# A nanobody against a putative ribosomal-protein-alanine acetyltransferase

The target is a putative ribosomal-protein-alanine acetyltransferase from the NPAAA clade, or possibly one domain of it.

Target sequence: MRKKCRDSFGIATHAVKQVVKAAFSEFPHLERLQALVDVENVASQRVLEKAGFQREGVLRKYVVIKGKSRDMITFSVLPNDPLS

Starting nanobody, numbered sequentially along the chain: QVQLQESGGGLVQAGGSLRLSCTYSGQTSLINLMGWFRQAPGKERETVATIWLGDGSAQYADAVKGRFTISRDNAKDTVYLEMNSLKPEDTAVYYCASFATPFGIFFLLNWGQGTQVTVSS

Predicted structure:
């Protein structure tokens, strides 16, 4: 069970790092990449932390998902930030 | 280089209508969600509506349900916000934003420069 959960986190963390590389490549003037995650989505929050994103705060009722405004944790990474 | 360009803002009387456009030509396959956000003076930027580019499904903030419609035209790389029954409290700068959304994470890829909507009473 735990190894499968860690393998899933490893796959998601790798995918997040690929998105970061693609975003800064495709948007070369982008000085930061913001990521938003529902406050209830703890797994994705941990993926961003493991990938090296910095948590910056909570945006109340910021994104509408399935007809309901959701509180979102905002993370960021800069082009020169180390990715772990 | 991908840029978002908004248009269609302006001054309108209460009860009136406007249609905003956001063009995202030159887009990569990363973008799968587009949204409209707004910011009134002295307030935080807030969600207005979002749309999934794949199936066209849309989500709305409670304050605009029944009055605003978000739509997309993938052939023109454009999303629209049709705003009807406008109220003075809808006065704000309206921003278009683009996202990649793997694993329930919303990566904000770009903002537009914003377009002013002013609703007079």
């Amino acid at each position: 069970m735990r190894k499968k959960c860690r393998d899933s986190f490893g796959i998601a963390t790798h995918a997040v790092k690929q998105v970061v590389k693609a975003a800064f490549s495709e948007f070369p003037h982008l000085e930061r990449l913001q990521a938003l995650v529902d406050v209830e989505n703890v797994a994705s929050q941990r993926v961003l932390e493991k990938a090296g994103f910095q948590r910056e705060g909570v945006l109340r009722k910021y994104v509408v998902i399935k007809g309901k405004s959701r509180d979102m944790i905002t993370f960021s990474v800069l082009p020169n930030d180390p990715l772990s | 280089q991908v840029q978002l360009q908004e248009s269609g803002g302006g001054l309108v009387q209460a009860g009136g209508s406007l249609r905003l456009s956001c063009t995202y030509s030159g887009q990569t396959s990363l973008i799968n969600l587009m949204g409209w956000f707004r910011q009134a003076p002295g307030k935080e930027r807030e969600t207005v509506a979002t749309i999934w580019l794949g199936d066209g499904s849309a989500q709305y903030a409670d304050a605009v349900k029944g009055r605003f419609t978000i739509s997309r035209d993938n052939a023109k790389d454009t999303v629209y916000l049709e705003m009807n029954s406008l109220k003075p409290e809808d006065t704000a700068v309206y921003y278009c934003a683009s996202f990649a959304t793997p694993f329930g994470i919303f990566f904000l890829l770009n903002w537009g420069q914003g377009t002013q909507v002013t609703v007079s009473s």

Every structure and binding outcome described here is computed rather than measured.

## CDR1 and the target's hydrophobic patch

L30A makes predicted binding much weaker than in the starting design, our first parent. In CDR1, L30 rests against A22 on a target helix, whereas alanine keeps no steady contact. The binder's L109 also loses touch with target F27. The shorter side chain probably leaves this edge of the interface poorly filled.

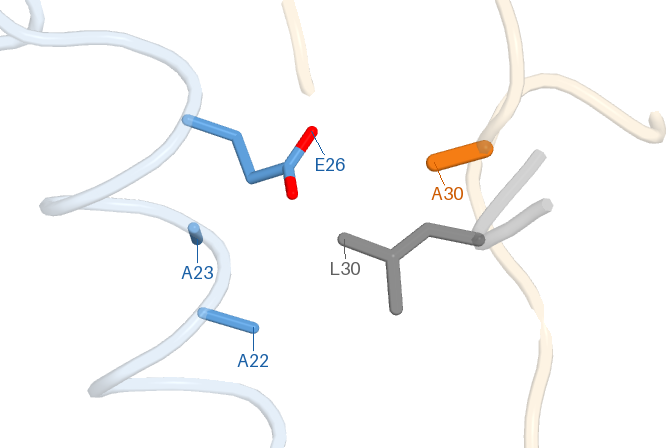
L30A near target A22, A23 and E26, with the old side chain in gray, the new one in orange and target residues in blue. Each close-up shows one of several predicted models, with close polar atoms joined by dashes; only those that persist from model to model count as bonds in the text.

In the F107W variant, the binder's modelled hold on the target is weaker. F107, in CDR3, sits among target V16, V19, L33, A35, L48 and F53, a hydrophobic patch where helices meet strands. Tryptophan keeps most of these neighbours but loses L48. Despite small gains elsewhere, binder L30 leaves target A22, and binder F103 loses both its packing on A12 and its backbone hydrogen bond to S44. The larger ring seems to fit only by displacing other parts of the binder.

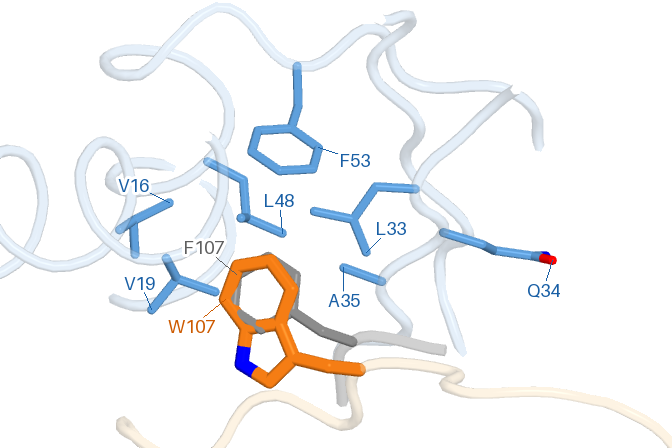
F107W among target V16, V19, L33, A35, L48 and F53.

## CDR2

Given W52R, the mutant is expected to surpass the parent in binding the target. Neither tryptophan nor arginine makes steady contact from this position, so direct interactions do not explain the gain. Elsewhere, binder Q27 now lies against target F27, and binder F106 reaches target V63, which may reflect an indirect effect on how the loops settle. W52R is carried forward.

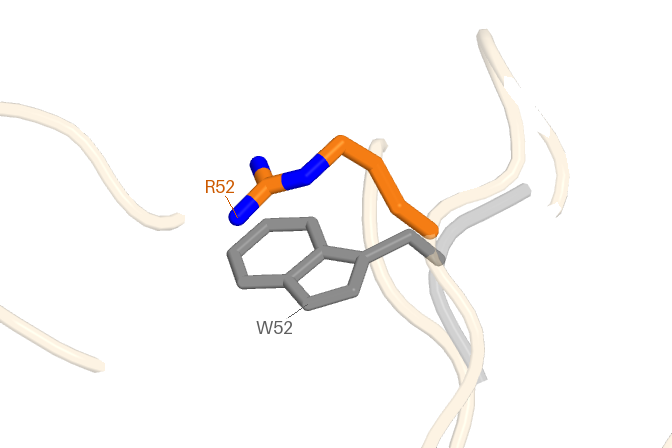
W52R, with no target residue close enough to be drawn.

## CDR3 along the target's strand

With I105W, predicted binding comes out much weaker than for the parent. The binder's I105 fits between V37 on a target strand and S44 and L48 on a helix. With tryptophan there is no reliable pose from which to read new contacts. A plausible inference is that the space is too tight for a double ring.

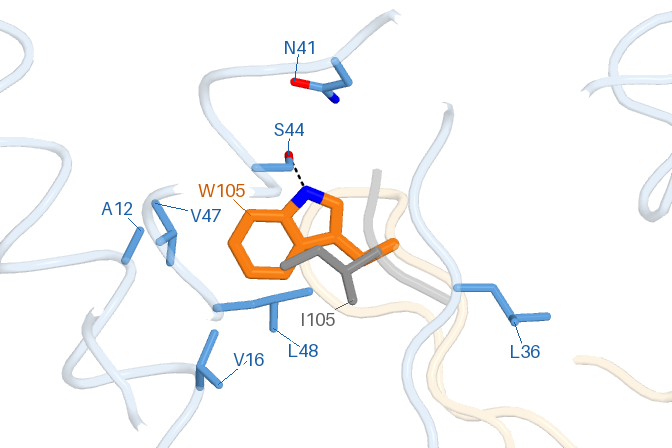
I105W near target L36, N41, S44 and L48.

F106N makes computed binding weaker. F106 does two jobs: its backbone hydrogen-bonds to the backbone of target L36, and its ring lies on target V63, I65 and M72. Asparagine preserves the backbone bond and touches L36, but gives up the ring's partners, and binder I105 slips off target V37. A small polar side chain appears to be a poor cover for this nonpolar surface.

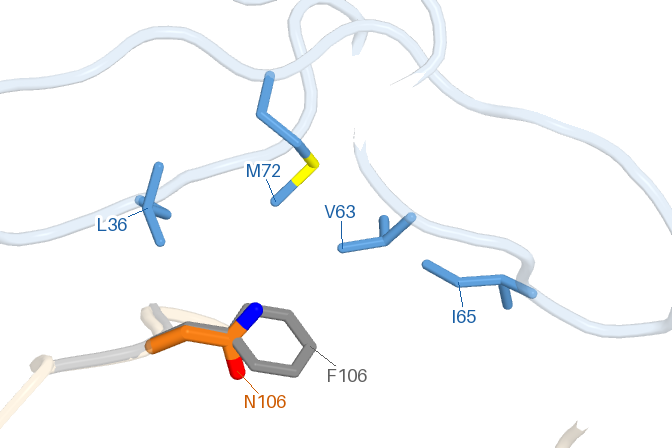
F106N beside target L36, V63, I65 and M72.

In the F106P variant, the predicted hold on the target is much weaker, and no dependable pose emerges. Proline lacks a backbone NH and restricts the chain's shape, so it probably disrupts the pairing with target L36 as well as removing the ring. That would explain why it fares worse than asparagine, which keeps the pairing.

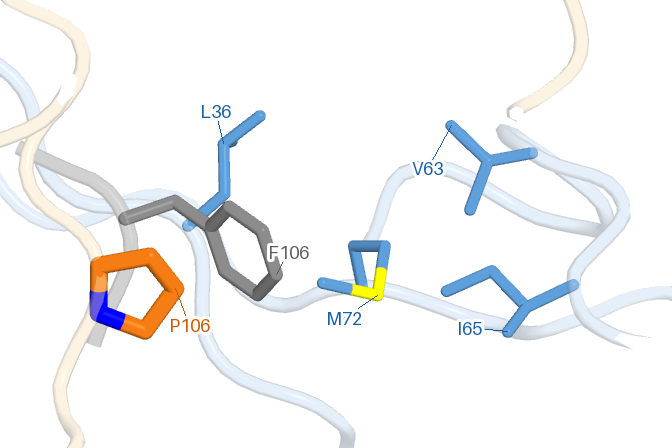
F106P beside target L36, V63, I65 and M72.

## Around the rim of the interface

Given T50M+L109M, the mutant is expected to roughly equal the parent in binding. In CDR2, T50 has no steady partner, while M50 reaches target V63. In CDR3, the change to M109 trades target F27 for A23, and binder L30 also loses target A22. Gains and losses may cancel, though the two mutations cannot be judged separately. Notice that losing the A22 contact carries no net cost here, so it may not be the whole story behind L30A.

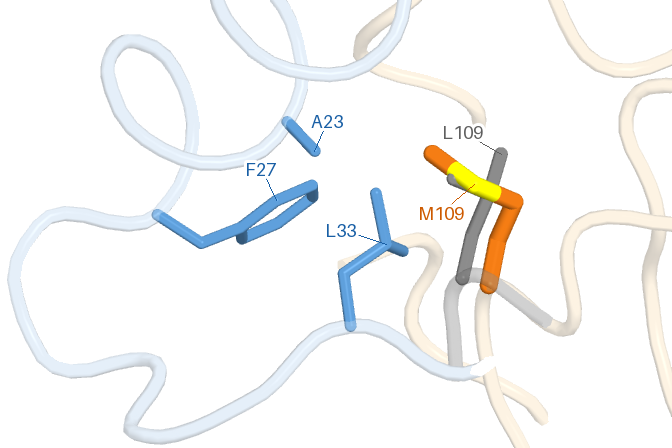
L109M near target A23, F27 and L33.

With Q27T+T28Y, modelled binding comes out about equal to the parent's. Binder Q27 lies against target F27, and T28 has no steady contact. Both replacements only graze target E26, so the added aromatic ring finds little to bury itself against.

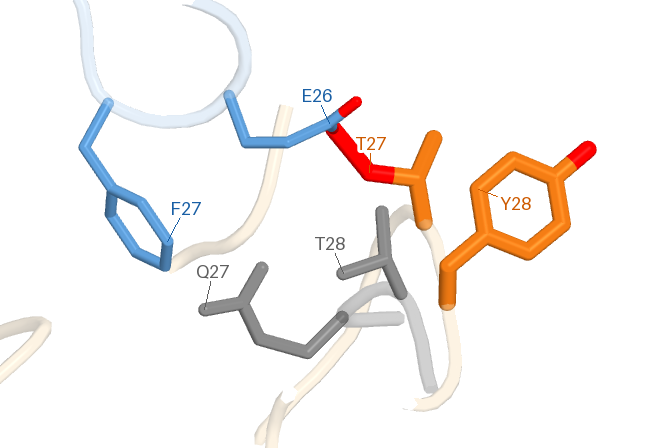
Q27T+T28Y near target E26 and F27.

Q27F leaves predicted binding essentially no different. One might imagine the new ring stacking on target F27, but it makes no steady contact at all. Together with the previous mutant, this suggests that the glutamine's packing contributes little in this parent.

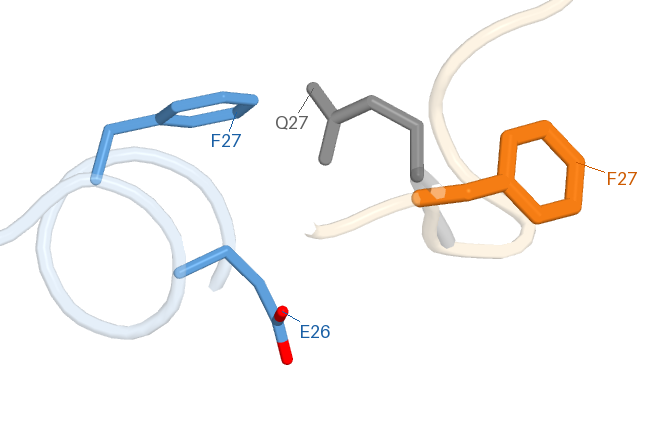
Q27F near target E26 and F27.

## CDR3 against the target's helices

In the A100V+P102L variant, the computed hold on the target is stronger. Binder A100 has no steady contact, and P102 only brushes target V19. Now V100 sits on V19, and L102 sits on A15 of the same helix. Binder T28 also reaches target F27, and the backbone of binder F103 gains a hydrogen bond to target N41. Larger aliphatic side chains probably cover the helix's nonpolar face better, and removing proline may let the loop adjust. Neither mutation can take the credit alone, and both are carried forward.

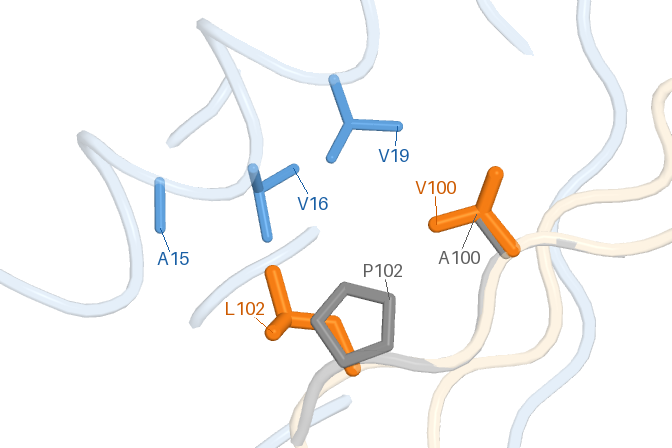
A100V+P102L against target A15, V16 and V19.

Given F103D+F106P, the mutant is expected to fall far short of the parent in binding. F103 covers target A12 and A15 while its backbone bonds to N41 and S44, and F106 pairs with target L36. The mutant has no trustworthy pose. A charged aspartate seems ill suited to a surface of alanines, but F106P alone already has a similarly severe effect, so we learn little about F103D itself.

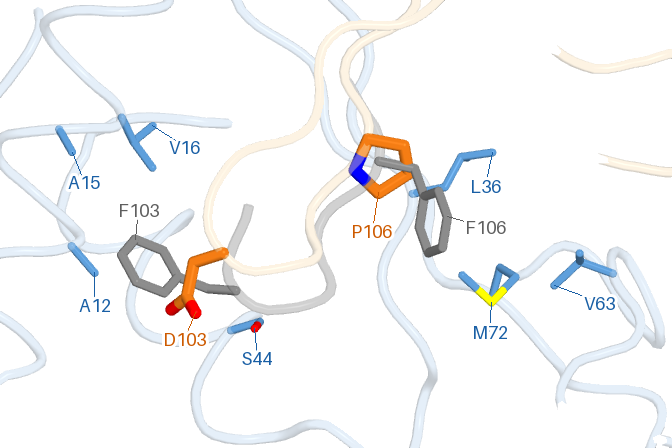
F103D+F106P near target A12, A15, S44, L36, V63 and M72.

## Position 109 and the framework contacts

With L109E, predicted binding comes out stronger than for the parent. Leucine leans on target F27, whereas glutamate hydrogen-bonds to target Y62, whose hydroxyl is a natural partner for a carboxylate. Other contacts rearrange too. Binder Q27 bonds to the backbone of target E26, and framework residues F37 and E44 meet target V63 and K61, respectively. Meanwhile binder T28 leaves target F27, T47 loses its bond to the Y62 backbone, and Q59 leaves target V64. The benefit may come from this altered seating as much as from the new bond. L109E is carried forward.

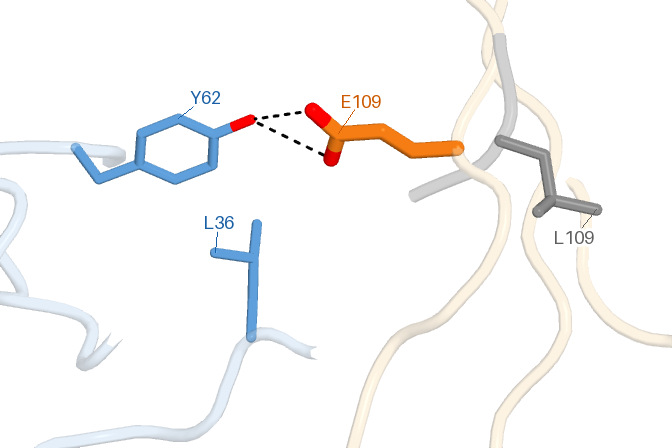
L109E near target L36 and Y62, with the old binder laid onto the new pose.

E109V makes modelled binding weaker. Valine cannot hydrogen-bond to the Y62 side chain and turns to target F27, as leucine does. The contacts gained by binder Q27, F37 and E44 in the last step disappear. Binder T47 regains the Y62 backbone and Q59 bonds to the backbone of target K66 and G67, but evidently without compensating. This near reversal supports the idea that glutamate favors the better seating.

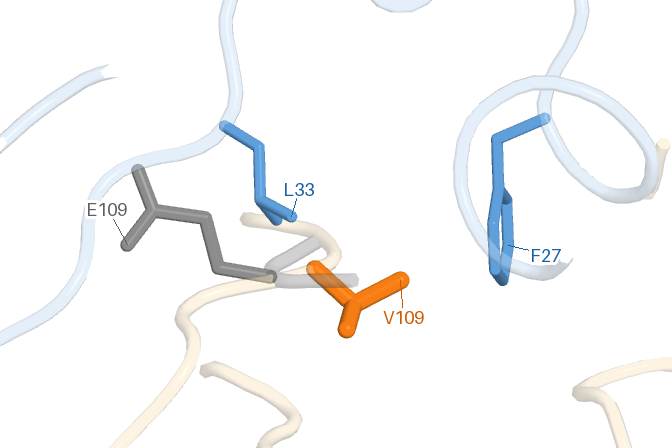
E109V near target F27 and L33, with the old binder laid onto the new pose.

In the E109Y variant, the predicted hold on the target is much weaker. Tyrosine lies on target A23 and F27 instead of bonding to Y62, and the pose shifts. Binder Q27 loses its bond to target E26 and its packing on F27, and binder F37 leaves V63, although V2, T28 and T47 pick up contacts. The bulky ring probably pushes the binder out of position, which would make it costlier than valine.

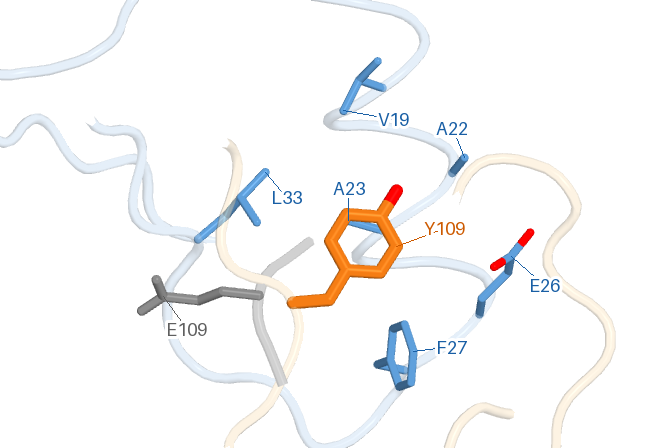
E109Y near target A22, A23, E26 and F27, with the old binder laid onto the new pose.

## Back to position 105 and CDR1

Given I105L, the mutant is expected to bind about as well as the parent. Leucine keeps isoleucine's contacts with target S44 and L48 and adds V37, which isoleucine no longer reaches in this parent. Set beside I105W, this suggests that size matters more here than branching.

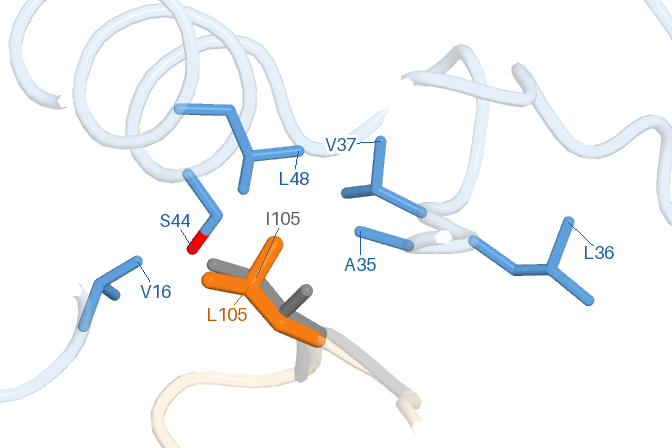
I105L among target V37, S44 and L48.

With Q27F+L30K, computed binding comes out much weaker than for the parent. Binder Q27 now bonds to the backbone of target E26 and packs against E26 and F27, while phenylalanine merely skims E26. Binder L30 touches target A22 and E26, but lysine keeps only A22 and forms no salt bridge with the glutamate. The pose shifts, and despite new backbone-directed bonds from binder T47 and Q59, F37 leaves target V63 and E44 loses its salt bridge to target K61. It is tempting to blame L30K, since Q27F was neutral earlier. However, that was before Q27 acquired its hydrogen bond, so either mutation or both could be responsible.

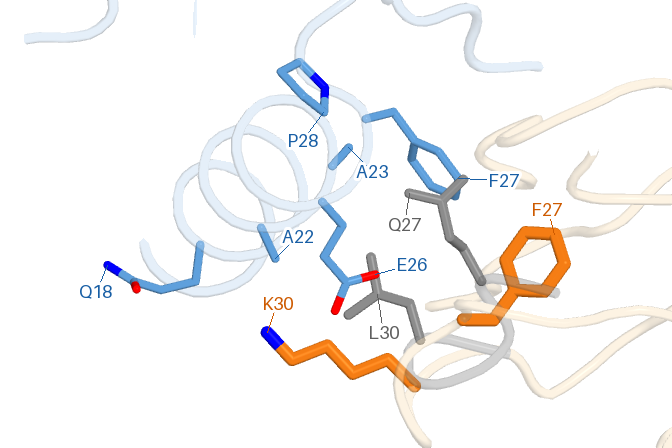
Q27F+L30K near target A22, A23, E26 and F27.

## The whole interface

The best design is W52R+A100V+P102L+L109E. It is predicted to bind much more strongly than the starting nanobody, and its interface is modelled with confidence.

Final sequence: QVQLQESGGGLVQAGGSLRLSCTYSGQTSLINLMGWFRQAPGKERETVATIRLGDGSAQYADAVKGRFTISRDNAKDTVYLEMNSLKPEDTAVYYCASFVTLFGIFFLENWGQGTQVTVSS

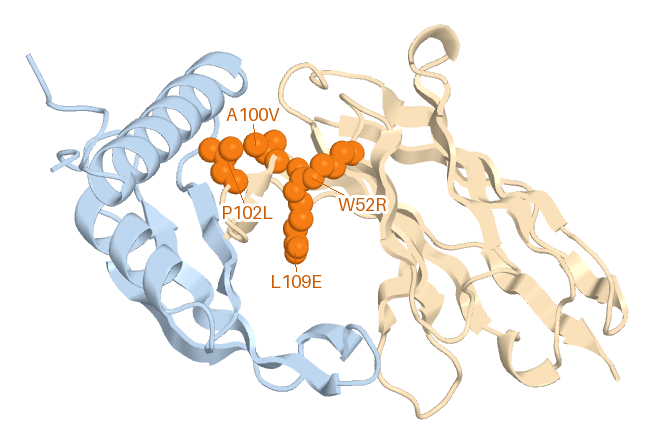
The final complex, with the target in pale blue, the binder in pale orange and side chains that differ from the start as orange spheres.

The predictions favor a hydrophobic CDR3 with side chains sized to their sites. That means phenylalanine at 107 for the patch around target V19, L33, A35, L48 and F53, and isoleucine or leucine at 105 against S44 and L48. Position 106 does best with its phenylalanine near target M72 and a backbone able to pair with L36. The V100 and L102 pair is favored along the helix bearing target A15, which binder F103 also covers.

Around this core, the predictions favor leucine at 30 against target A22 and E26, and glutamate at 109 for Y62. That glutamate comes with a seating in which binder Q27 bonds to the E26 backbone and framework residues 44 to 47 lie along target K61 to V64. Arginine at 52 helps for reasons the contacts leave open. The changes to avoid are tryptophan at 105 or 107, asparagine or proline at 106, alanine at 30, the Q27F+L30K pair, and valine or especially tyrosine in place of E109.